Mutations in a minibinder against strawberry allergen Fra a 1-E

The target was the major strawberry allergen Fra a 1-E: MGVYTYENEFTSDIPAPKLFKAFVLDADNLIPKIAPQAVKCAEILEGDGGPGTIKKITFGEGSHYGYVKHKIHSIDKVNHTYSYSLIEGDALSENIEKIDYETKLVSAPHGGTIIKTTSKYHTKGDVEIKEEHVKAGKEKAAHLFKLIEGYLKDHPSEYN

The starting design was a 91-residue minibinder: SNVASSLFGIEFWFALFAMMIVKTRSKLTDEEREEFERIMDEFYYYESLWFEAVENGDDYGELDERLEELEEELFELFNVPKDILSMMRSR

A model of the two together, with the target as the first chain:
Amino acid sequence: MGVYTYENEFTSDIPAPKLFKAFVLDADNLIPKIAPQAVKCAEILEGDGGPGTIKKITFGEGSHYGYVKHKIHSIDKVNHTYSYSLIEGDALSENIEKIDYETKLVSAPHGGTIIKTTSKYHTKGDVEIKEEHVKAGKEKAAHLFKLIEGYLKDHPSEYN
Amino acid sequence: SNVASSLFGIEFWFALFAMMIVKTRSKLTDEEREEFERIMDEFYYYESLWFEAVENGDDYGELDERLEELEEELFELFNVPKDILSMMRSR
Repeated sequence: MGVYTYENEFTSDIPAPKLFKAFVLDADNLIPKIAPQAVKCAEILEGDGGPGTIKKITFGEGSHYGYVKHKIHSIDKVNHTYSYSLIEGDALSENIEKIDYETKLVSAPHGGTIIKTTSKYHTKGDVEIKEEHVKAGKEKAAHLFKLIEGYLKDHPSEYN
Repeated sequence: SNVASSLFGIEFWFALFAMMIVKTRSKLTDEEREEFERIMDEFYYYESLWFEAVENGDDYGELDERLEELEEELFELFNVPKDILSMMRSR
């Protein structure tokens, strides 16, 4: 049993308020729209979308994992921070108890955003989380993020 | 209030891939794990080149072919879902 912590940083040309609205406040609608083969839908099982909310995300058709559940801990619209935990899903199985996430969006000096993230993997037994696999996942996520940036640039009137 | 909708966070996508790897490795013997890691290292190398080529506007056709070969090998030997391996290589 262990806790593996990873800190990551991304940059974007999109201003922080717009990015927060799209990625944090409206992701449940946006992501299935622009990447339906990755995410089929998201639905609230408990709560109103704020702290304490339990949310189920169903992956796209053919996905090996089926679904995950998130528990929302905090959303701060003023400081652009949010935190949640991945608490259930086939990927957690017998190897990972939960994953905690914290993210902050900071306005960059020249008009964009610096996205600062922390993730904590709570493992079961003697399972090891190797940095190379986390790094590969970061590269995949960065590519998906570029797709979403493209959408926002193509739809400049949305999320303002 | 429209706070009812949130949160896929970009960091969630790291976790999805890492968890697939952890699940796969947990089912393998030490000998199988060594071979799995060797093929995964080669996959990561070519996938990193693929992302770089796409970002630079370079040709990536031969990289696609090599990645498809590695994905098939991982599926055949270790039952790794090919759709998970390739999921984030959309443009």

Every structure and binding outcome here came from computation, and none was measured.

The first variant changed binder phenylalanine 8 to valine and phenylalanine 43 to glutamate. Phe8, in helix 1, lay against target Ala27, Ile31, Val39 and Ile57, while Phe43, in helix 2, grazed target Lys140. Predicted affinity stayed about level, so the start remained the working design. Neither new residue held a steady contact, which suggested that neither ring contributed much in this pose.

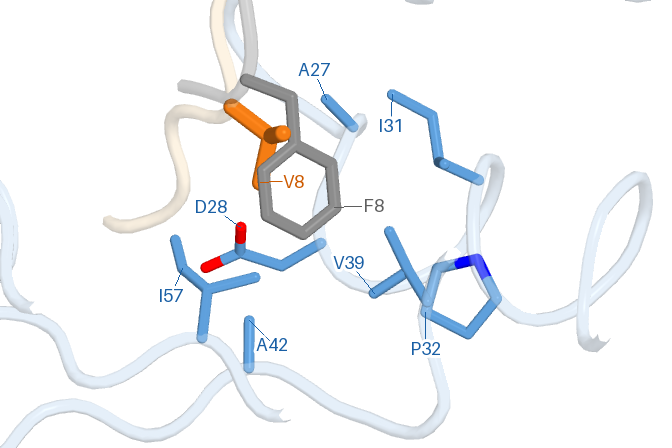
Phenylalanine 8 to valine near target Ala27, Ile31, Val39 and Ile57, with the old side chain gray, the new one orange and the target blue. In every panel, a dashed line is a polar contact in that particular model; the description keeps to bonds found in a majority of the models.

Arginine 91 to phenylalanine altered the binder's C-terminal residue, which only brushed target His143. Adding it was expected to make little difference to binding, and it was not kept. The ring reached target Ala38, His143, Leu144 and Leu147, but binder Phe51 lost target Glu139. Packing by a presumably mobile chain end may have been worth little.

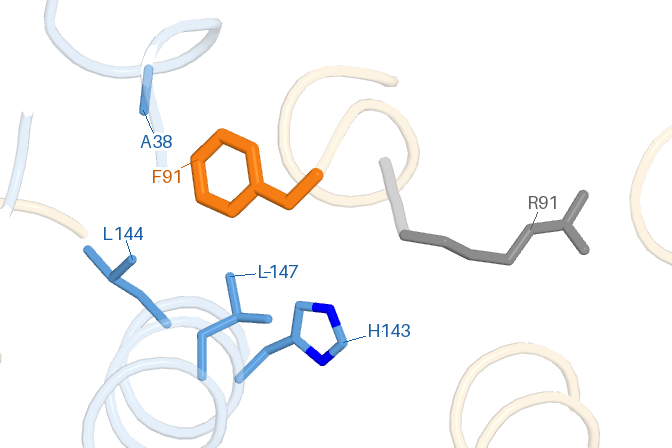
Arginine 91 to phenylalanine, with target Ala38, His143, Leu144 and Leu147.

Next came leucine 7 to glutamate and glutamate 11 to arginine, both in helix 1. The Leu7 backbone hydrogen-bonded to target His70, and Glu11 lay against target Tyr101 and Thr117 while hydrogen-bonding to Thr103. With the binder so modified, computed affinity fell, and the pair was dropped. No reliable pose emerged. Burying a new charge or reversing an existing one could each have been costly.

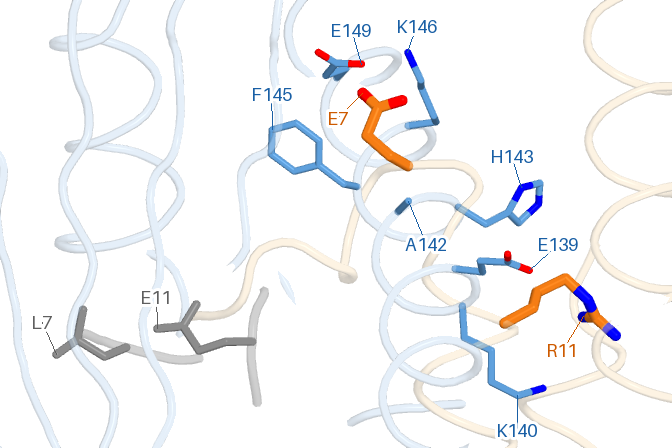
Leucine 7 to glutamate and glutamate 11 to arginine, overlaid on the earlier pose, with target Glu139, Lys140, His143 and Phe145.

Phenylalanine 51 to tyrosine added a hydroxyl to a helix 2 ring resting on target Glu139 and His143. The modelled result was near parity with the working design, which stayed unchanged. Tyrosine kept both partners, so the hydroxyl apparently added little to what the ring supplied.

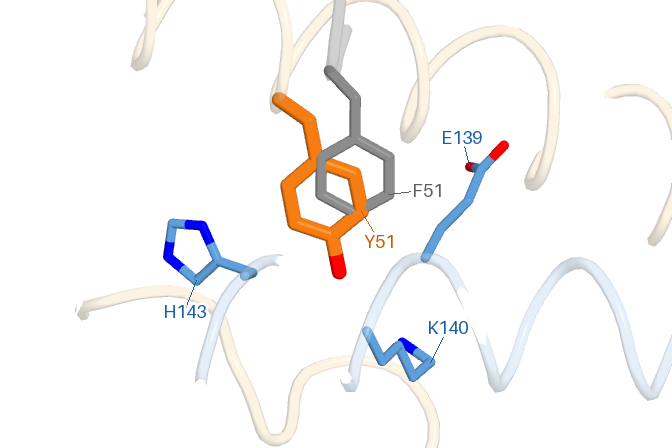
Phenylalanine 51 to tyrosine, with target Glu139, Lys140 and His143.

Phenylalanine 17 to glutamine was paired with isoleucine 21 to valine. Both helix 1 residues faced a target helix, the first at Ala136, Gly137 and Lys140 and the second at His133. The mutations were predicted to lower affinity and were set aside. The complex could not be modelled with confidence. Both removed nonpolar surface, a plausible cost, though their effects could not be separated.

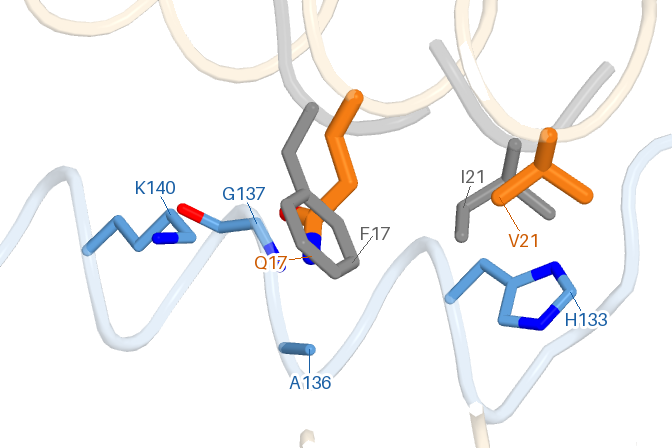
Phenylalanine 17 to glutamine and isoleucine 21 to valine, with target His133, Ala136, Gly137 and Lys140.

In the binder's C-terminal loop, proline 81 to histidine came with methionine 88 to proline. Pro81 touched target His64, and Met88 touched target Lys140 and Leu144. Predicted affinity came out far ahead, and this became the working design. The new residues kept those partners, and Pro88 added target His143. In helix 1, binder Leu7, Phe8 and Phe14 gained target Phe23, His70 and Tyr6, respectively, while binder Phe12 and Trp13 lost some packing. Proline restricts the backbone, so moving it may have reshaped the loop and let the helix settle differently, but neither mutation could be credited alone.

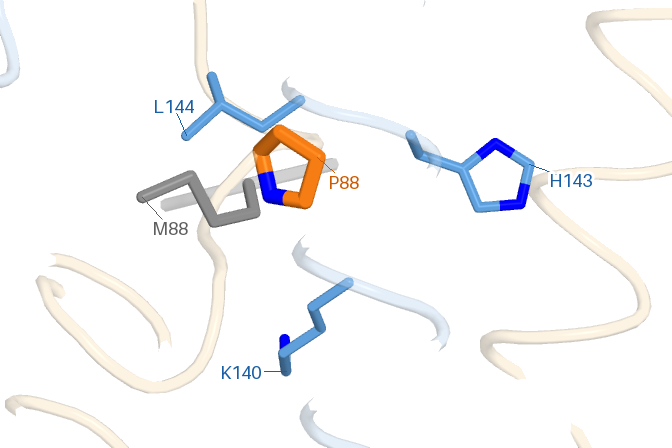
Methionine 88 to proline, with target Lys140, His143 and Leu144.

Alanine 18 to leucine enlarged a helix 1 side chain that touched target Tyr121. Computed affinity rose relative to the working design, and the mutation was carried forward. Leu18 reached target Tyr6, Ile129 and Val134, probably filling a hydrophobic space that a methyl group could not. The pose also shifted: binder Phe8 gained target Phe59 and Val68, while binder Phe12 lost target Val68 and Leu86.

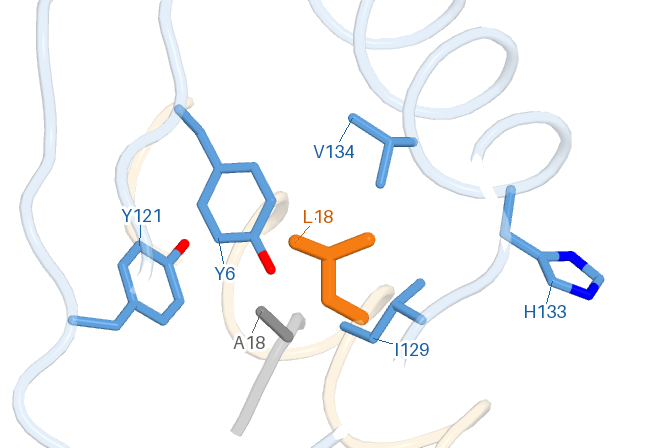
Alanine 18 to leucine, with target Tyr6, Tyr121, Ile129 and Val134.

Another variant combined phenylalanine 8 to arginine with phenylalanine 51 to isoleucine. Binder Phe8 now sat among target Phe59, Val68, His70, Tyr84 and Leu86, and binder Phe51 lay on target His143. The pair was expected to make binding much weaker and was not kept. There was no dependable pose. Valine had been tolerated at position 8 in the starting pose, but a charge probably suited these largely nonpolar surroundings poorly. Losing the ring at 51 may also have mattered.

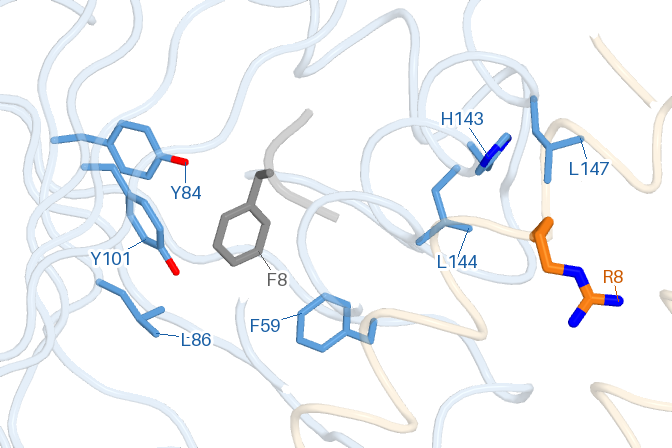
Phenylalanine 8 to arginine, overlaid on the earlier pose, with target Phe59, Tyr84, Leu86 and Tyr101.

Phenylalanine 14 to tryptophan modified helix 1 where it met target Tyr6, Gly137 and Lys138. Predicted affinity fell sharply, and phenylalanine stayed. The binder could not be placed reliably. The larger indole may not have fitted where the phenyl ring already approached the target backbone at a glycine.

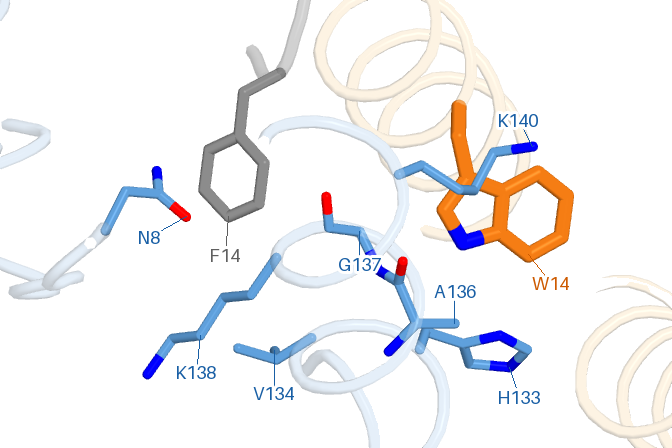
Phenylalanine 14 to tryptophan, overlaid on the earlier pose, with target Asn8, Val134, Gly137 and Lys138.

Tryptophan 13 to tyrosine was tried with aspartate 83 to histidine. Trp13, in helix 1, contacted target Gly137, Lys140, Ala141 and Leu144, while Asp83, in the binder's loop, skimmed target His64. The computed result was a gain in binding, and both mutations entered the working design. Tyr13 kept only target Lys140 and Leu144, and His83 settled against target His64. Binder Val3, Phe8 and Phe12 picked up target Tyr65, Ile57 and Val68, respectively, although binder Pro88 lost target Leu144. The smaller ring may have eased the helix's fit, the histidine may have secured the loop, or both.

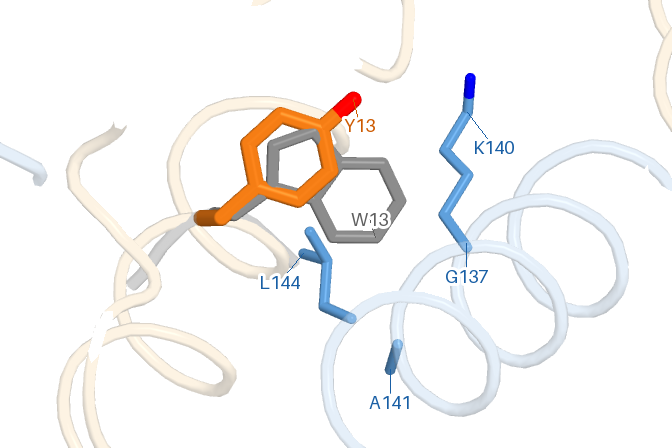
Tryptophan 13 to tyrosine, with target Gly137, Lys140, Ala141 and Leu144.

Leucine 18 to methionine came with glutamate 37 to serine. Leu18 nestled among target Tyr6, Ile129 and Val134, and Glu37, in helix 2, lay against target His133 and hydrogen-bonded to it. The mutations were expected to lower affinity greatly and were dropped. No trustworthy pose showed why. Serine may have been too short for that hydrogen bond, and flexible methionine may have fitted less snugly than leucine.

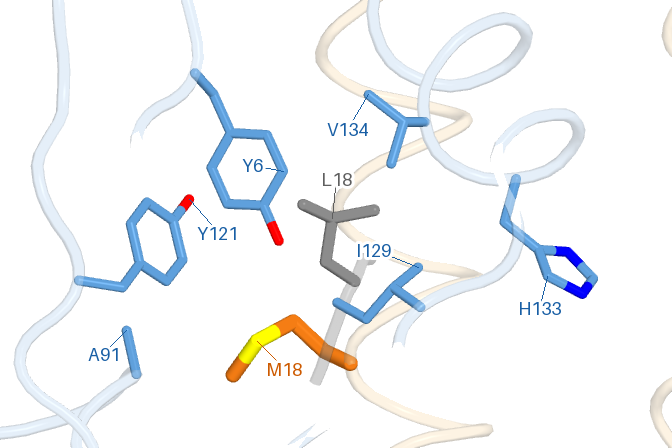
Leucine 18 to methionine, overlaid on the earlier pose, with target Tyr6, Tyr121, Ile129 and Val134.

Phenylalanine 14 to tryptophan was then tried in the binder carrying Tyr13 and His83, where Phe14 still touched target Tyr6, Gly137 and Lys138. Modelled affinity came out far behind the working design, which was retained. Again the placement was uncertain. A smaller neighbor at 13 had not rescued tryptophan, consistent with a size limit at position 14 itself.

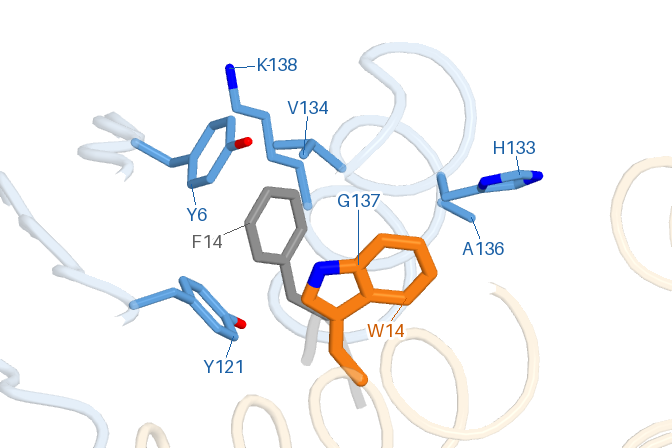
Phenylalanine 14 to tryptophan, with target Tyr6, Tyr121, Gly137 and Lys138.

Phenylalanine 17 to leucine and leucine 18 to valine changed adjacent helix 1 residues. Phe17 covered target Gly137 and Lys140, and Leu18 met target Tyr6, Ile129 and Val134. Predicted affinity fell steeply, and neither mutation was kept. In a shifted pose, Leu17 held only target Lys140, while Val18 touched target Tyr121 and Ile129 but missed Tyr6 and Val134. Both smaller side chains probably left space unfilled.

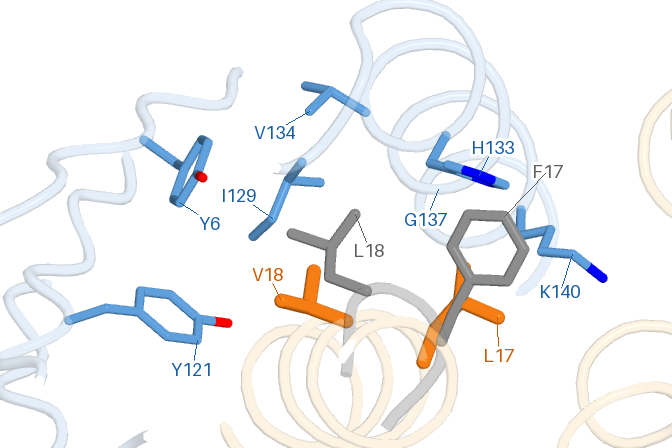
Phenylalanine 17 to leucine and leucine 18 to valine, with target Tyr6, Tyr121, Ile129, Gly137 and Lys140.

Phenylalanine 17 to isoleucine was combined with glutamate 47 to arginine. Phe17 lay over target Gly137 and Lys140, and Glu47, in helix 2, formed a salt bridge with the same lysine. Adding the pair was expected to weaken binding greatly, so the working design stood. The pose was too uncertain to read, but arginine would have put like charges together, and isoleucine lacked the ring's flat face. Either could have been responsible.

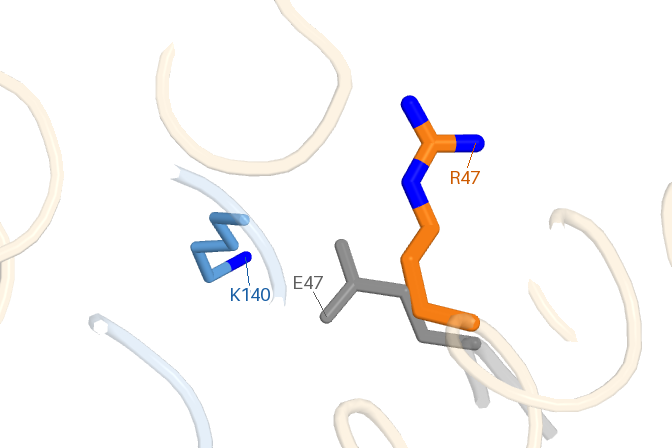
Glutamate 47 to arginine, overlaid on the earlier pose, with target Lys140.

The binder was also modified by phenylalanine 17 to leucine alone, replacing the ring over target Gly137 and Lys140. Computed affinity dropped a long way, and phenylalanine was retained. Leu17 kept the lysine but lost the glycine, and binder Phe8 lost target Tyr84 and Leu86. New contacts, including a salt bridge from binder Arg25 to target Glu128, did not compensate. Hydrophobicity alone seemed insufficient at 17, probably because a flat ring best covered the backbone exposed at the glycine.

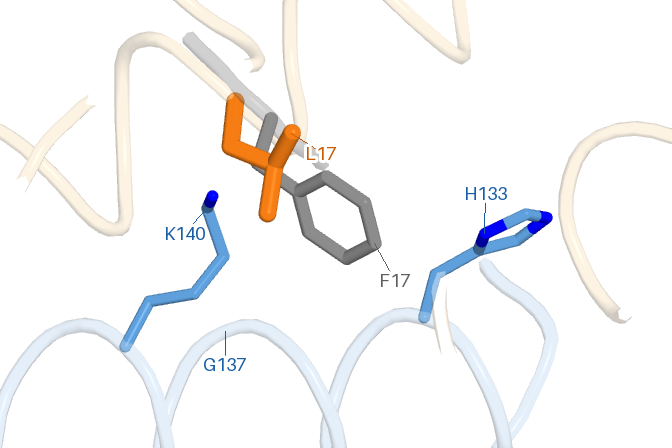
Phenylalanine 17 to leucine, with target His133, Gly137 and Lys140.

The best design carried tryptophan 13 to tyrosine, alanine 18 to leucine, proline 81 to histidine, aspartate 83 to histidine and methionine 88 to proline. It was predicted to bind far better than the start, with a confidently modelled interface.

Its sequence was: SNVASSLFGIEFYFALFLMMIVKTRSKLTDEEREEFERIMDEFYYYESLWFEAVENGDDYGELDERLEELEEELFELFNVHKHILSMPRSR

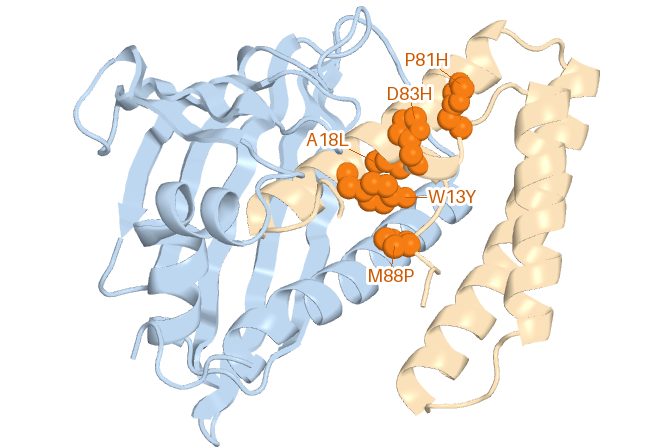
The whole final complex, with the target pale blue, the binder pale orange and side chains that differ from the start as orange spheres.

Against this target, the predictions favored a largely hydrophobic helix 1 with closely matched side-chain sizes. Single mutations gave the clearest evidence: phenylalanine over tryptophan at 14, phenylalanine over leucine at 17, both beside target Gly137, and leucine over alanine at 18, reaching target Tyr6, Ile129 and Val134. Paired mutations suggested, less firmly, keeping binder positions 7 and 8 nonpolar and retaining glutamates at 11, 37 and 47 for target Thr117, His133 and Lys140, respectively. Either phenylalanine or tyrosine served at 51, against target His143.

The predictions also favored binder His81 with Pro88, and Tyr13 with His83, each supported only as a pair. They disfavored variants that put charges into the nonpolar face, reversed or shortened those glutamates, enlarged the ring at 14 or removed the ring at 17, and they gave no reward for extra packing at the binder's C-terminal residue.